Designing a minibinder against a Legionellales transposase domain

The target is the transposase IS204/IS1001/IS1096/IS1165 helix-turn-helix domain-containing protein from Legionellales.

Target sequence: MPVKNCIVNLPGFKLREVKGTNPLILKVTYHRKARCLNCQSKDLRKKARFIRKVAHETIGPRRTFLEFTAHKFYCRRCGCYFNQQFPGIGKYQRATEHLQKQIFHFHTQGVSQQALAKDFKLGKATIERWYHKRYQLENQKIKNAPCPIVLGIDEHFLVKSKVMQRHSVI

Starting binder: HKIHDLFILMLKLALHPKDKKLRKEFKRRFGKLSREELKEFFRFIARRNGRKITLSDKEIDKLVDEMKKDPFKFIEKYHDYFLYEN

Co-folded model of the target and the binder:
Amino acid sequence: MPVKNCIVNLPGFKLREVKGTNPLILKVTYHRKARCLNCQSKDLRKKARFIRKVAHETIGPRRTFLEFTAHKFYCRRCGCYFNQQFPGIGKYQRATEHLQKQIFHFHTQGVSQQALAKDFKLGKATIERWYHKRYQLENQKIKNAPCPIVLGIDEHFLVKSKVMQRHSVI
Amino acid sequence: HKIHDLFILMLKLALHPKDKKLRKEFKRRFGKLSREELKEFFRFIARRNGRKITLSDKEIDKLVDEMKKDPFKFIEKYHDYFLYEN
């Protein structure tokens, strides 16, 4: 059987509404209880409430956004203030790790950063920063591999044509 | 883009299973899909779930047959799979 959460693919989120056409807006709710980032206490006070809108991996040619409520908390046990954390979404990021990984994958397949910036409506500086971050992470995996004599990564398997772009962005 | 549009429509139906307009539109679009297109639909779903193992052709054939038998019953049976992570 397929794994649950096939549209959001983020722990603790549930889809509540689908809005728009392109871009697609997925209204989601987060169900996991927050705990203090310092002491793990459940004794939290909600200090602020705000809406986050975060870019997520595309559905075919459609740009997709997650829209959800987030809170700023105060811990009554230790006195810390913190913003709610969400697995797969960086603290101040306006994009999920899934989207950043998707863009990295397209670039390794030969889609230019200029084309990615245009198709995803992002700045070239943002694309470059995400690519460099992911490239560093992939290099760290190679360095930490137990005995990598021959890597399974082969540029001959990468698609360098606009065919992949048509399937992903149209 | 038929399979991506069908996926979005299936999500809307999972949220609003008795909506007559959505059911009519889903039936219309579903009826235009070939068996091969419906197989690609399930491959697309499997990829988005982060599965390490690709669904076998036999598993896909079973899913296609089940969905073709009664697509609305199929959506009801698997709606948590599409909407919610436990």

All structures here, and all verdicts on whether an edit helps, hurts or leaves binding alone, are computed rather than measured.

What does L83E do to the starting binder, our first template? Binder Leu83 rests against target Leu15, and their backbones share a hydrogen bond. Predicted binding is about the same, so the template stays. Glu83 finds no steady contact, but the binder shifts and its Tyr84 meets target Asn9, which may offset the loss.

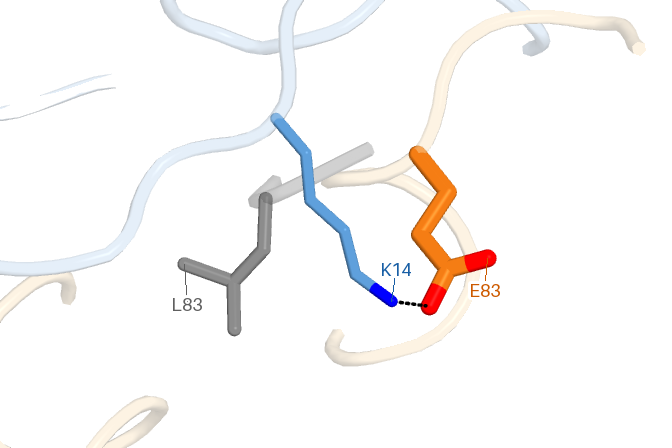
L83E near target Lys14, with the old binder laid onto the new pose, the old side chain gray, the new one orange and the target residue blue. The close-ups each come from a single predicted structure, whose polar contacts are dashed; only those that persist from model to model count as bonds in the text.

How does I8R/L15A/R51Y fare? On the binder's first helix, Ile8 touches target Leu24, Ile59 and Arg62, and Leu15 touches target Leu15, Arg16 and Glu17; loop residue Arg51 grazes target Met1. The predicted effect is strongly negative, and the mutant cannot be placed reliably. Putting a charge against nonpolar residues and shortening a packed leucine could each be costly, but neither is tested alone.

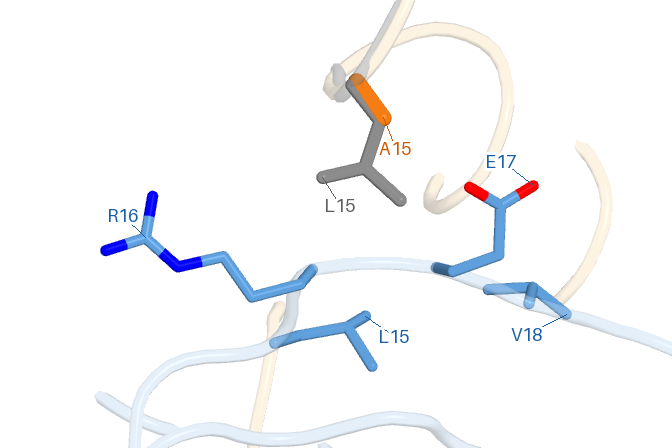
L15A, laid onto the earlier pose, beside target Leu15, Arg16, Glu17 and Val18.

What happens with K12R? Binder Lys12, in the first helix, lies against target Val18. The edit is predicted to improve binding, and this mutant becomes the template. Arg12 keeps that contact and adds hydrogen bonds to the backbone of target Val18 and Gly20, probably because its guanidinium group can reach several carbonyls at once.

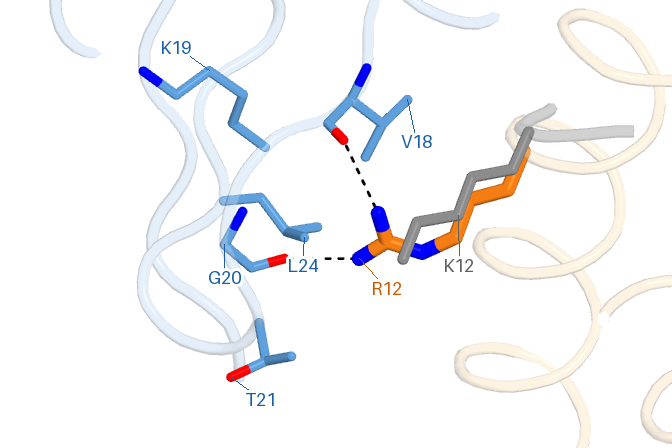
K12R with target Val18, Lys19, Gly20, Thr21 and Leu24.

What about I53L/Y81F/F82I? Binder Ile53, in a loop, has no steady contact. In the fifth helix, Tyr81 touches target Pro2, Val3 and Lys4 and pairs backbones with Asn5, while Phe82 brushes target Val3, Cys6 and Ile7. Predicted binding hardly moves, and the template is kept. Leu53 still has no partner, Phe81 meets target Pro2, Asn5 and Cys6, Ile82 remains peripheral, and binder His4 gains a hydrogen bond to the backbone of target Ser168. The target's N-terminal loop seems to accept different packing arrangements.

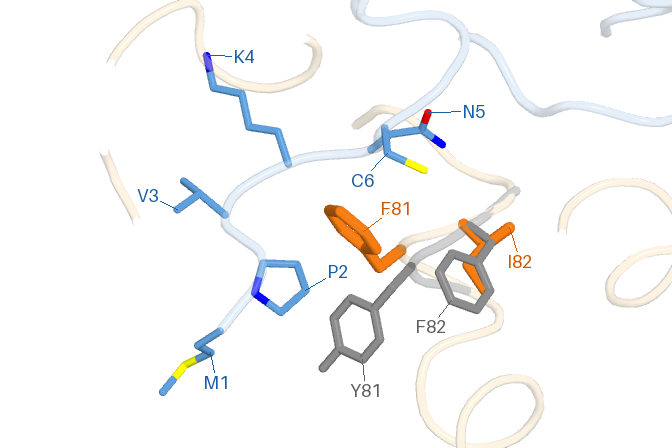
Y81F/F82I beside target Met1 through Cys6.

How does D5E/L83Y/E85S compare? Binder Asp5 forms a salt bridge with target Arg62, Leu83 pairs backbones with target Leu15, and Glu85, in the tail, touches target Asn5. The combination is predicted to impair binding and is dropped. Glu5 keeps the bridge, and Ser85 adds hydrogen bonds to the backbone of target Leu10 and Gly12. Tyr83 contacts target Ile7 and Leu15 without the backbone pairing, and binder Tyr81 loses target Val3. Those losses may contribute, but no single edit can be blamed.

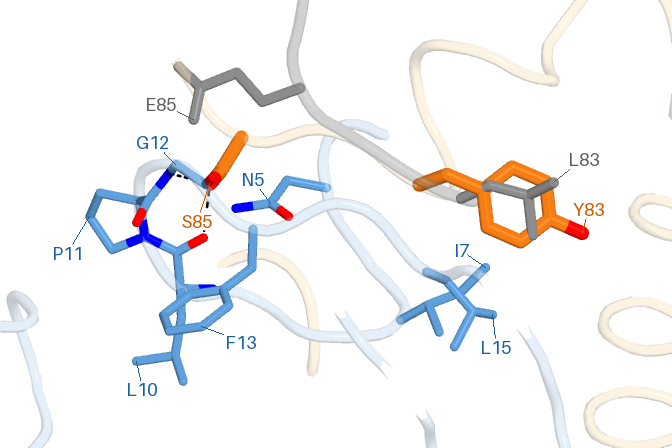
L83Y/E85S with target Asn5, Ile7, Leu10, Gly12 and Leu15.

What follows from R12Y? Binder Arg12 lies on target Val18 and hydrogen-bonds to the backbone there and at Gly20. The predicted effect is large and negative, so arginine stays. Tyr12 touches target Val18 and Lys19 and keeps only the Gly20 bond. That loss hardly explains so large a drop; since lysine also serves here, the site may prefer a flexible, positively charged side chain.

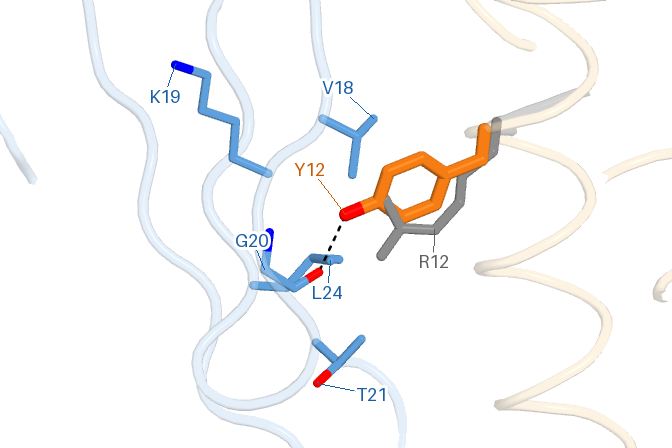
R12Y with target Val18, Lys19, Gly20, Thr21 and Leu24.

Where does D5P/L11V/Y78K lead? Binder Asp5 bridges to target Arg62, Leu11 in the first helix touches target Ile7 and Leu15, and Tyr78 in the fifth touches target Met1. Binding is predicted to stay much the same, and the edits are not kept. In a shifted pose, Pro5 only grazes target Arg62, Val11 meets target Lys4 and Ile7, and Lys78 meets target Pro2. Binder Tyr81 loses contacts with the target's N-terminal loop while binder Met10, Leu15 and Leu83 gain some, perhaps an even trade.

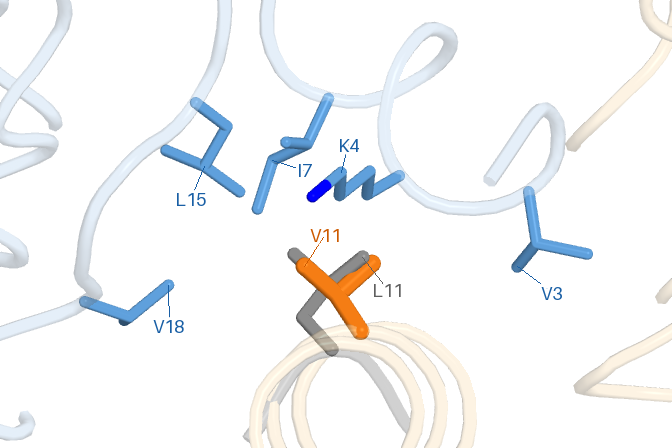
L11V among target Val3, Lys4, Ile7, Leu15 and Val18.

What does G50H do? Binder Gly50 sits in a loop with no lasting target contact. The predicted effect is neutral, leaving the template as it is. His50 reaches target Asn9, Glu57 and His98 and hydrogen-bonds to Glu57, and binder His16 now touches target Glu17. The contacts do not explain why these additions bring no gain.

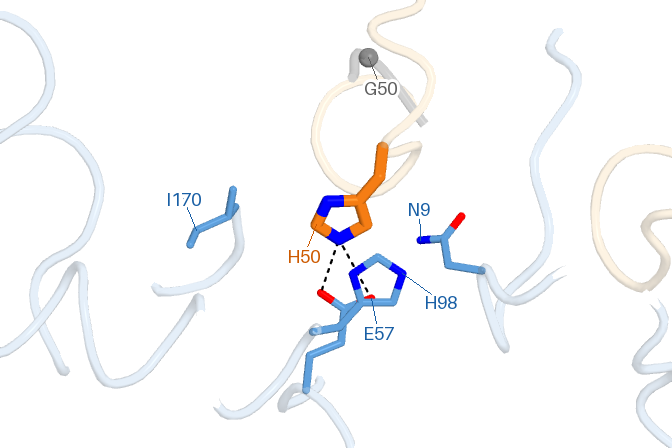
G50H near target Asn9, Glu57, His98 and Ile170, with the old binder laid onto the new pose.

How does Y84F fare? Tyr84, in the binder's tail, leans on target Lys14. No real change in binding is predicted, and the template stands. Phe84 makes the same contact, suggesting that the hydroxyl contributes little.

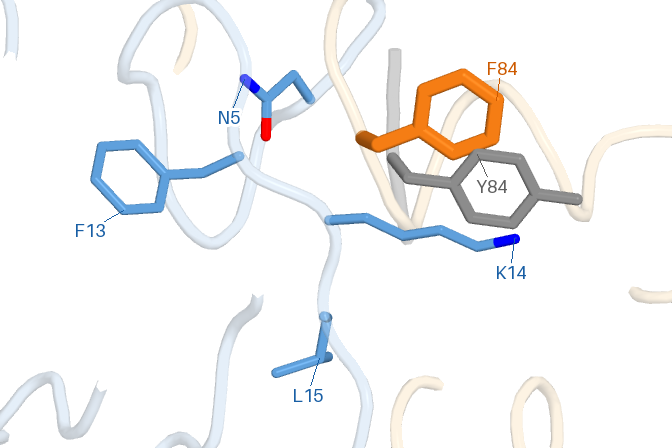
Y84F with target Asn5, Phe13, Lys14 and Leu15.

What about F7K? Phe7, in the binder's first helix, nestles against target Cys6, Ile7 and Ile59. This edit is predicted to impair binding severely and is discarded. No dependable pose emerges, probably because a charged lysine is a poor substitute for a ring on this nonpolar patch.

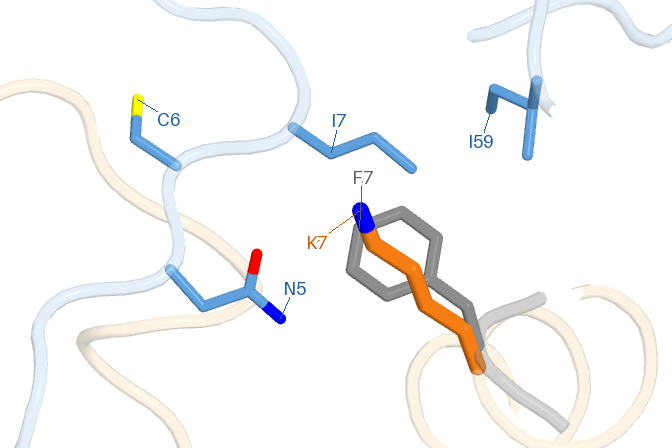
F7K with target Asn5, Cys6, Ile7 and Ile59.

What happens with N49Q? Asn49, in the binder's third helix, touches target Val3. Predicted binding holds level, and the template is unchanged. The longer Gln49 contacts target Cys6 and hydrogen-bonds to the backbone of Asn5, apparently exchanging one interaction for others of similar worth.

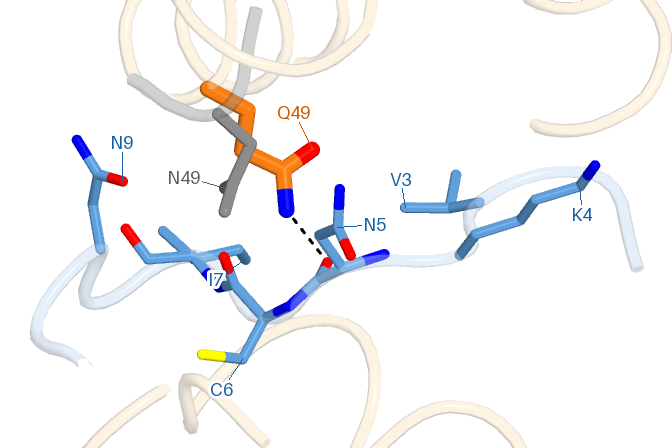
N49Q beside target Val3 through Ile7 and Asn9.

How does I45F compare? Binder Ile45, also in the third helix, touches target Val3 too. The predicted effect is negligible, so isoleucine stays. Phe45 settles on target Cys6. Binder Arg48 gains target Ile7 but loses its backbone bond to Asn9, while binder Asn49 bonds to target Glu57 and binder Arg51 meets target Val3. The gains and losses may cancel.

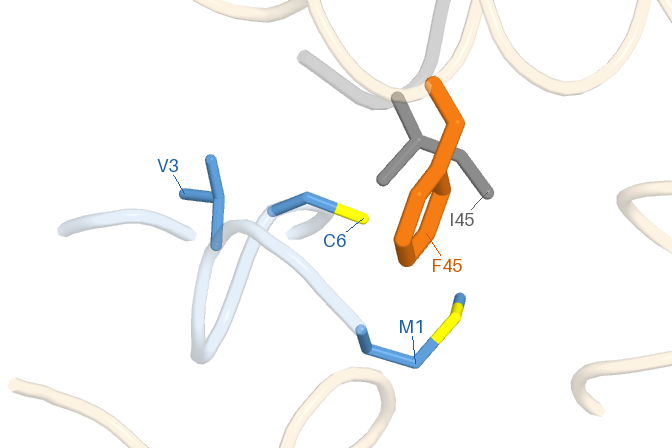
I45F with target Met1, Val3 and Cys6.

What comes of N49Q/G50H/E85S? Binder Asn49 touches target Val3, Gly50 has no steady partner, and Glu85 touches target Asn5. The predicted effect is positive, and these edits join K12R in the template. Gln49 lies against target Val3 and Cys6, hydrogen-bonds to the backbone of Lys4 and Asn5, and bonds through its own backbone to Asn9. His50 bonds to target Glu57 and touches His98. Ser85 bonds to the backbone of target Leu10 and pairs backbones with Phe13. Each edit has appeared before without a gain, E85S only alongside others, so the benefit may depend on the combination.

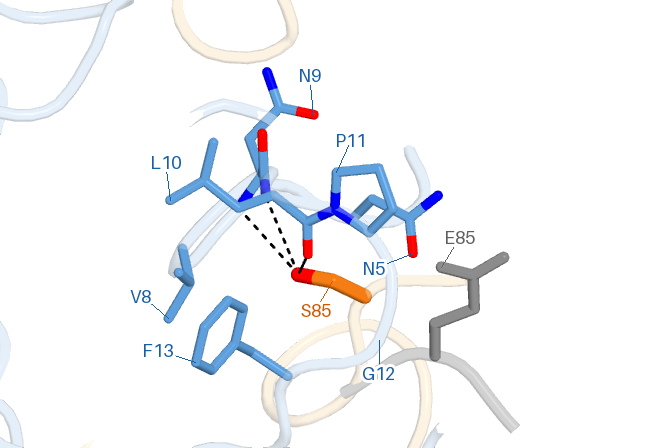
E85S beside target Asn5 and Val8 through Phe13.

What does I53V/F82M/Y84F do? In this template, binder Ile53 touches target Val3, Phe82 skims target Cys6 and Ile7, and Tyr84 rests on target Lys14. Binding is predicted to be roughly preserved, and the template is retained. Val53 loses its contact, Met82 settles on target Ile7, Phe84 keeps target Lys14, and binder Ser85 adds a backbone bond with target Gly12. These positions seem tolerant of modest nonpolar swaps.

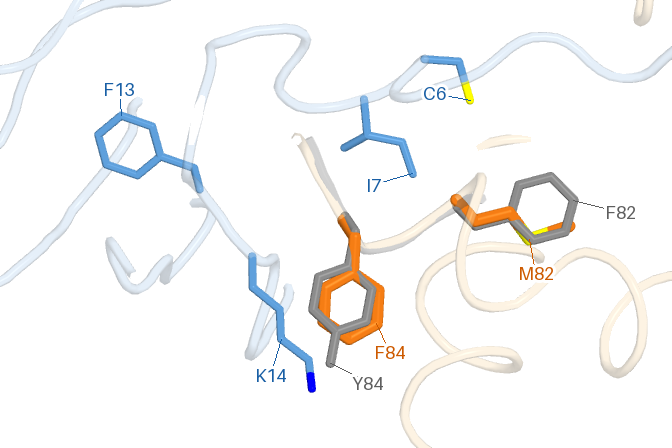
F82M/Y84F with target Cys6, Ile7, Phe13 and Lys14.

How does F7N/L11Y/R12L fare? Along the binder's first helix, Phe7 touches target Cys6 and Ile7, Leu11 touches target Ile7 and Leu15, and Arg12 bonds to the backbone of target Val18 and Gly20. The mutant is predicted to impair binding greatly and is set aside. Its placement is uncertain. Lost nonpolar packing, crowding by tyrosine and lost hydrogen bonds are all plausible causes that cannot be separated here.

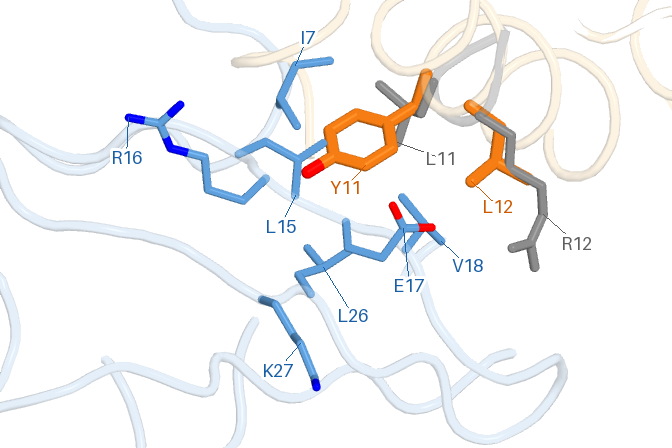
L11Y/R12L, laid onto the earlier pose, near target Ile7 and Leu15 through Val18.

What happens with D5H/F7Q/R48H? Binder Asp5 bridges to target Arg62, and Phe7 touches target Cys6 and Ile7. Arg48, in the third helix, lies against target Cys6 and Glu57 and hydrogen-bonds with Asn9 and the backbone of Cys6 and Thr58. The predicted effect is sharply negative, and the template stays. His5 makes a hydrogen bond in place of the bridge, Gln7 keeps only target Ile7, and His48 just grazes target Asn9. Binder Gln49 loses target Cys6 and binder His50 loses target Glu57, though binder His4 gains target Ile59. Both the nonpolar packing and the polar network appear weakened, with each edit's share unknown.

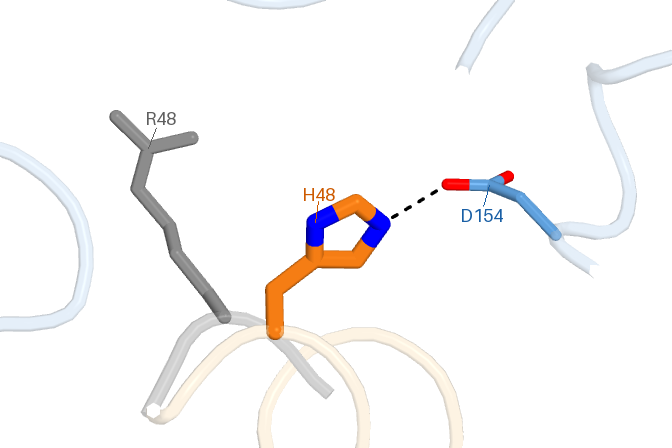
R48H with target Asp154, the old binder laid onto the new pose.

The best design overall carries K12R/N49Q/G50H/E85S and is predicted to bind better than the start, with a confidently modelled interface.

Final binder: HKIHDLFILMLRLALHPKDKKLRKEFKRRFGKLSREELKEFFRFIARRQHRKITLSDKEIDKLVDEMKKDPFKFIEKYHDYFLYSN

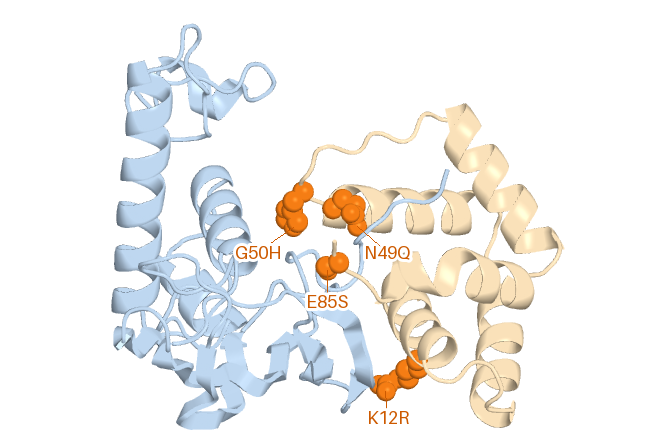
The final complex, with the target pale blue, the binder pale orange and the side chains that differ from the start as orange spheres.

What does this target want from a binder? The predictions favor a nonpolar face on the binder's first helix, with Phe7, Ile8, Leu11 and Leu15 covering target Ile7, Leu15, Leu24 and Ile59. Around it they favor hydrogen bonds, many to the target's backbone: arginine at binder position 12, the retained Arg48, and Gln49, His50 and Ser85 as a set. The evidence is most direct for positions 7 and 12, where single edits change predicted binding.

Binder positions 45, 53, 81, 82 and 84 accept the nonpolar replacements tried, without predicted gain, and extra contacts alone do not guarantee one. The predictions argue against lysine at position 7 and tyrosine at 12. With less certainty, because the edits come in groups, they also disfavor neutral polar residues at 7, a charge at 8, tyrosine at 11, leucine at 12 and shorter side chains at 15 or 48.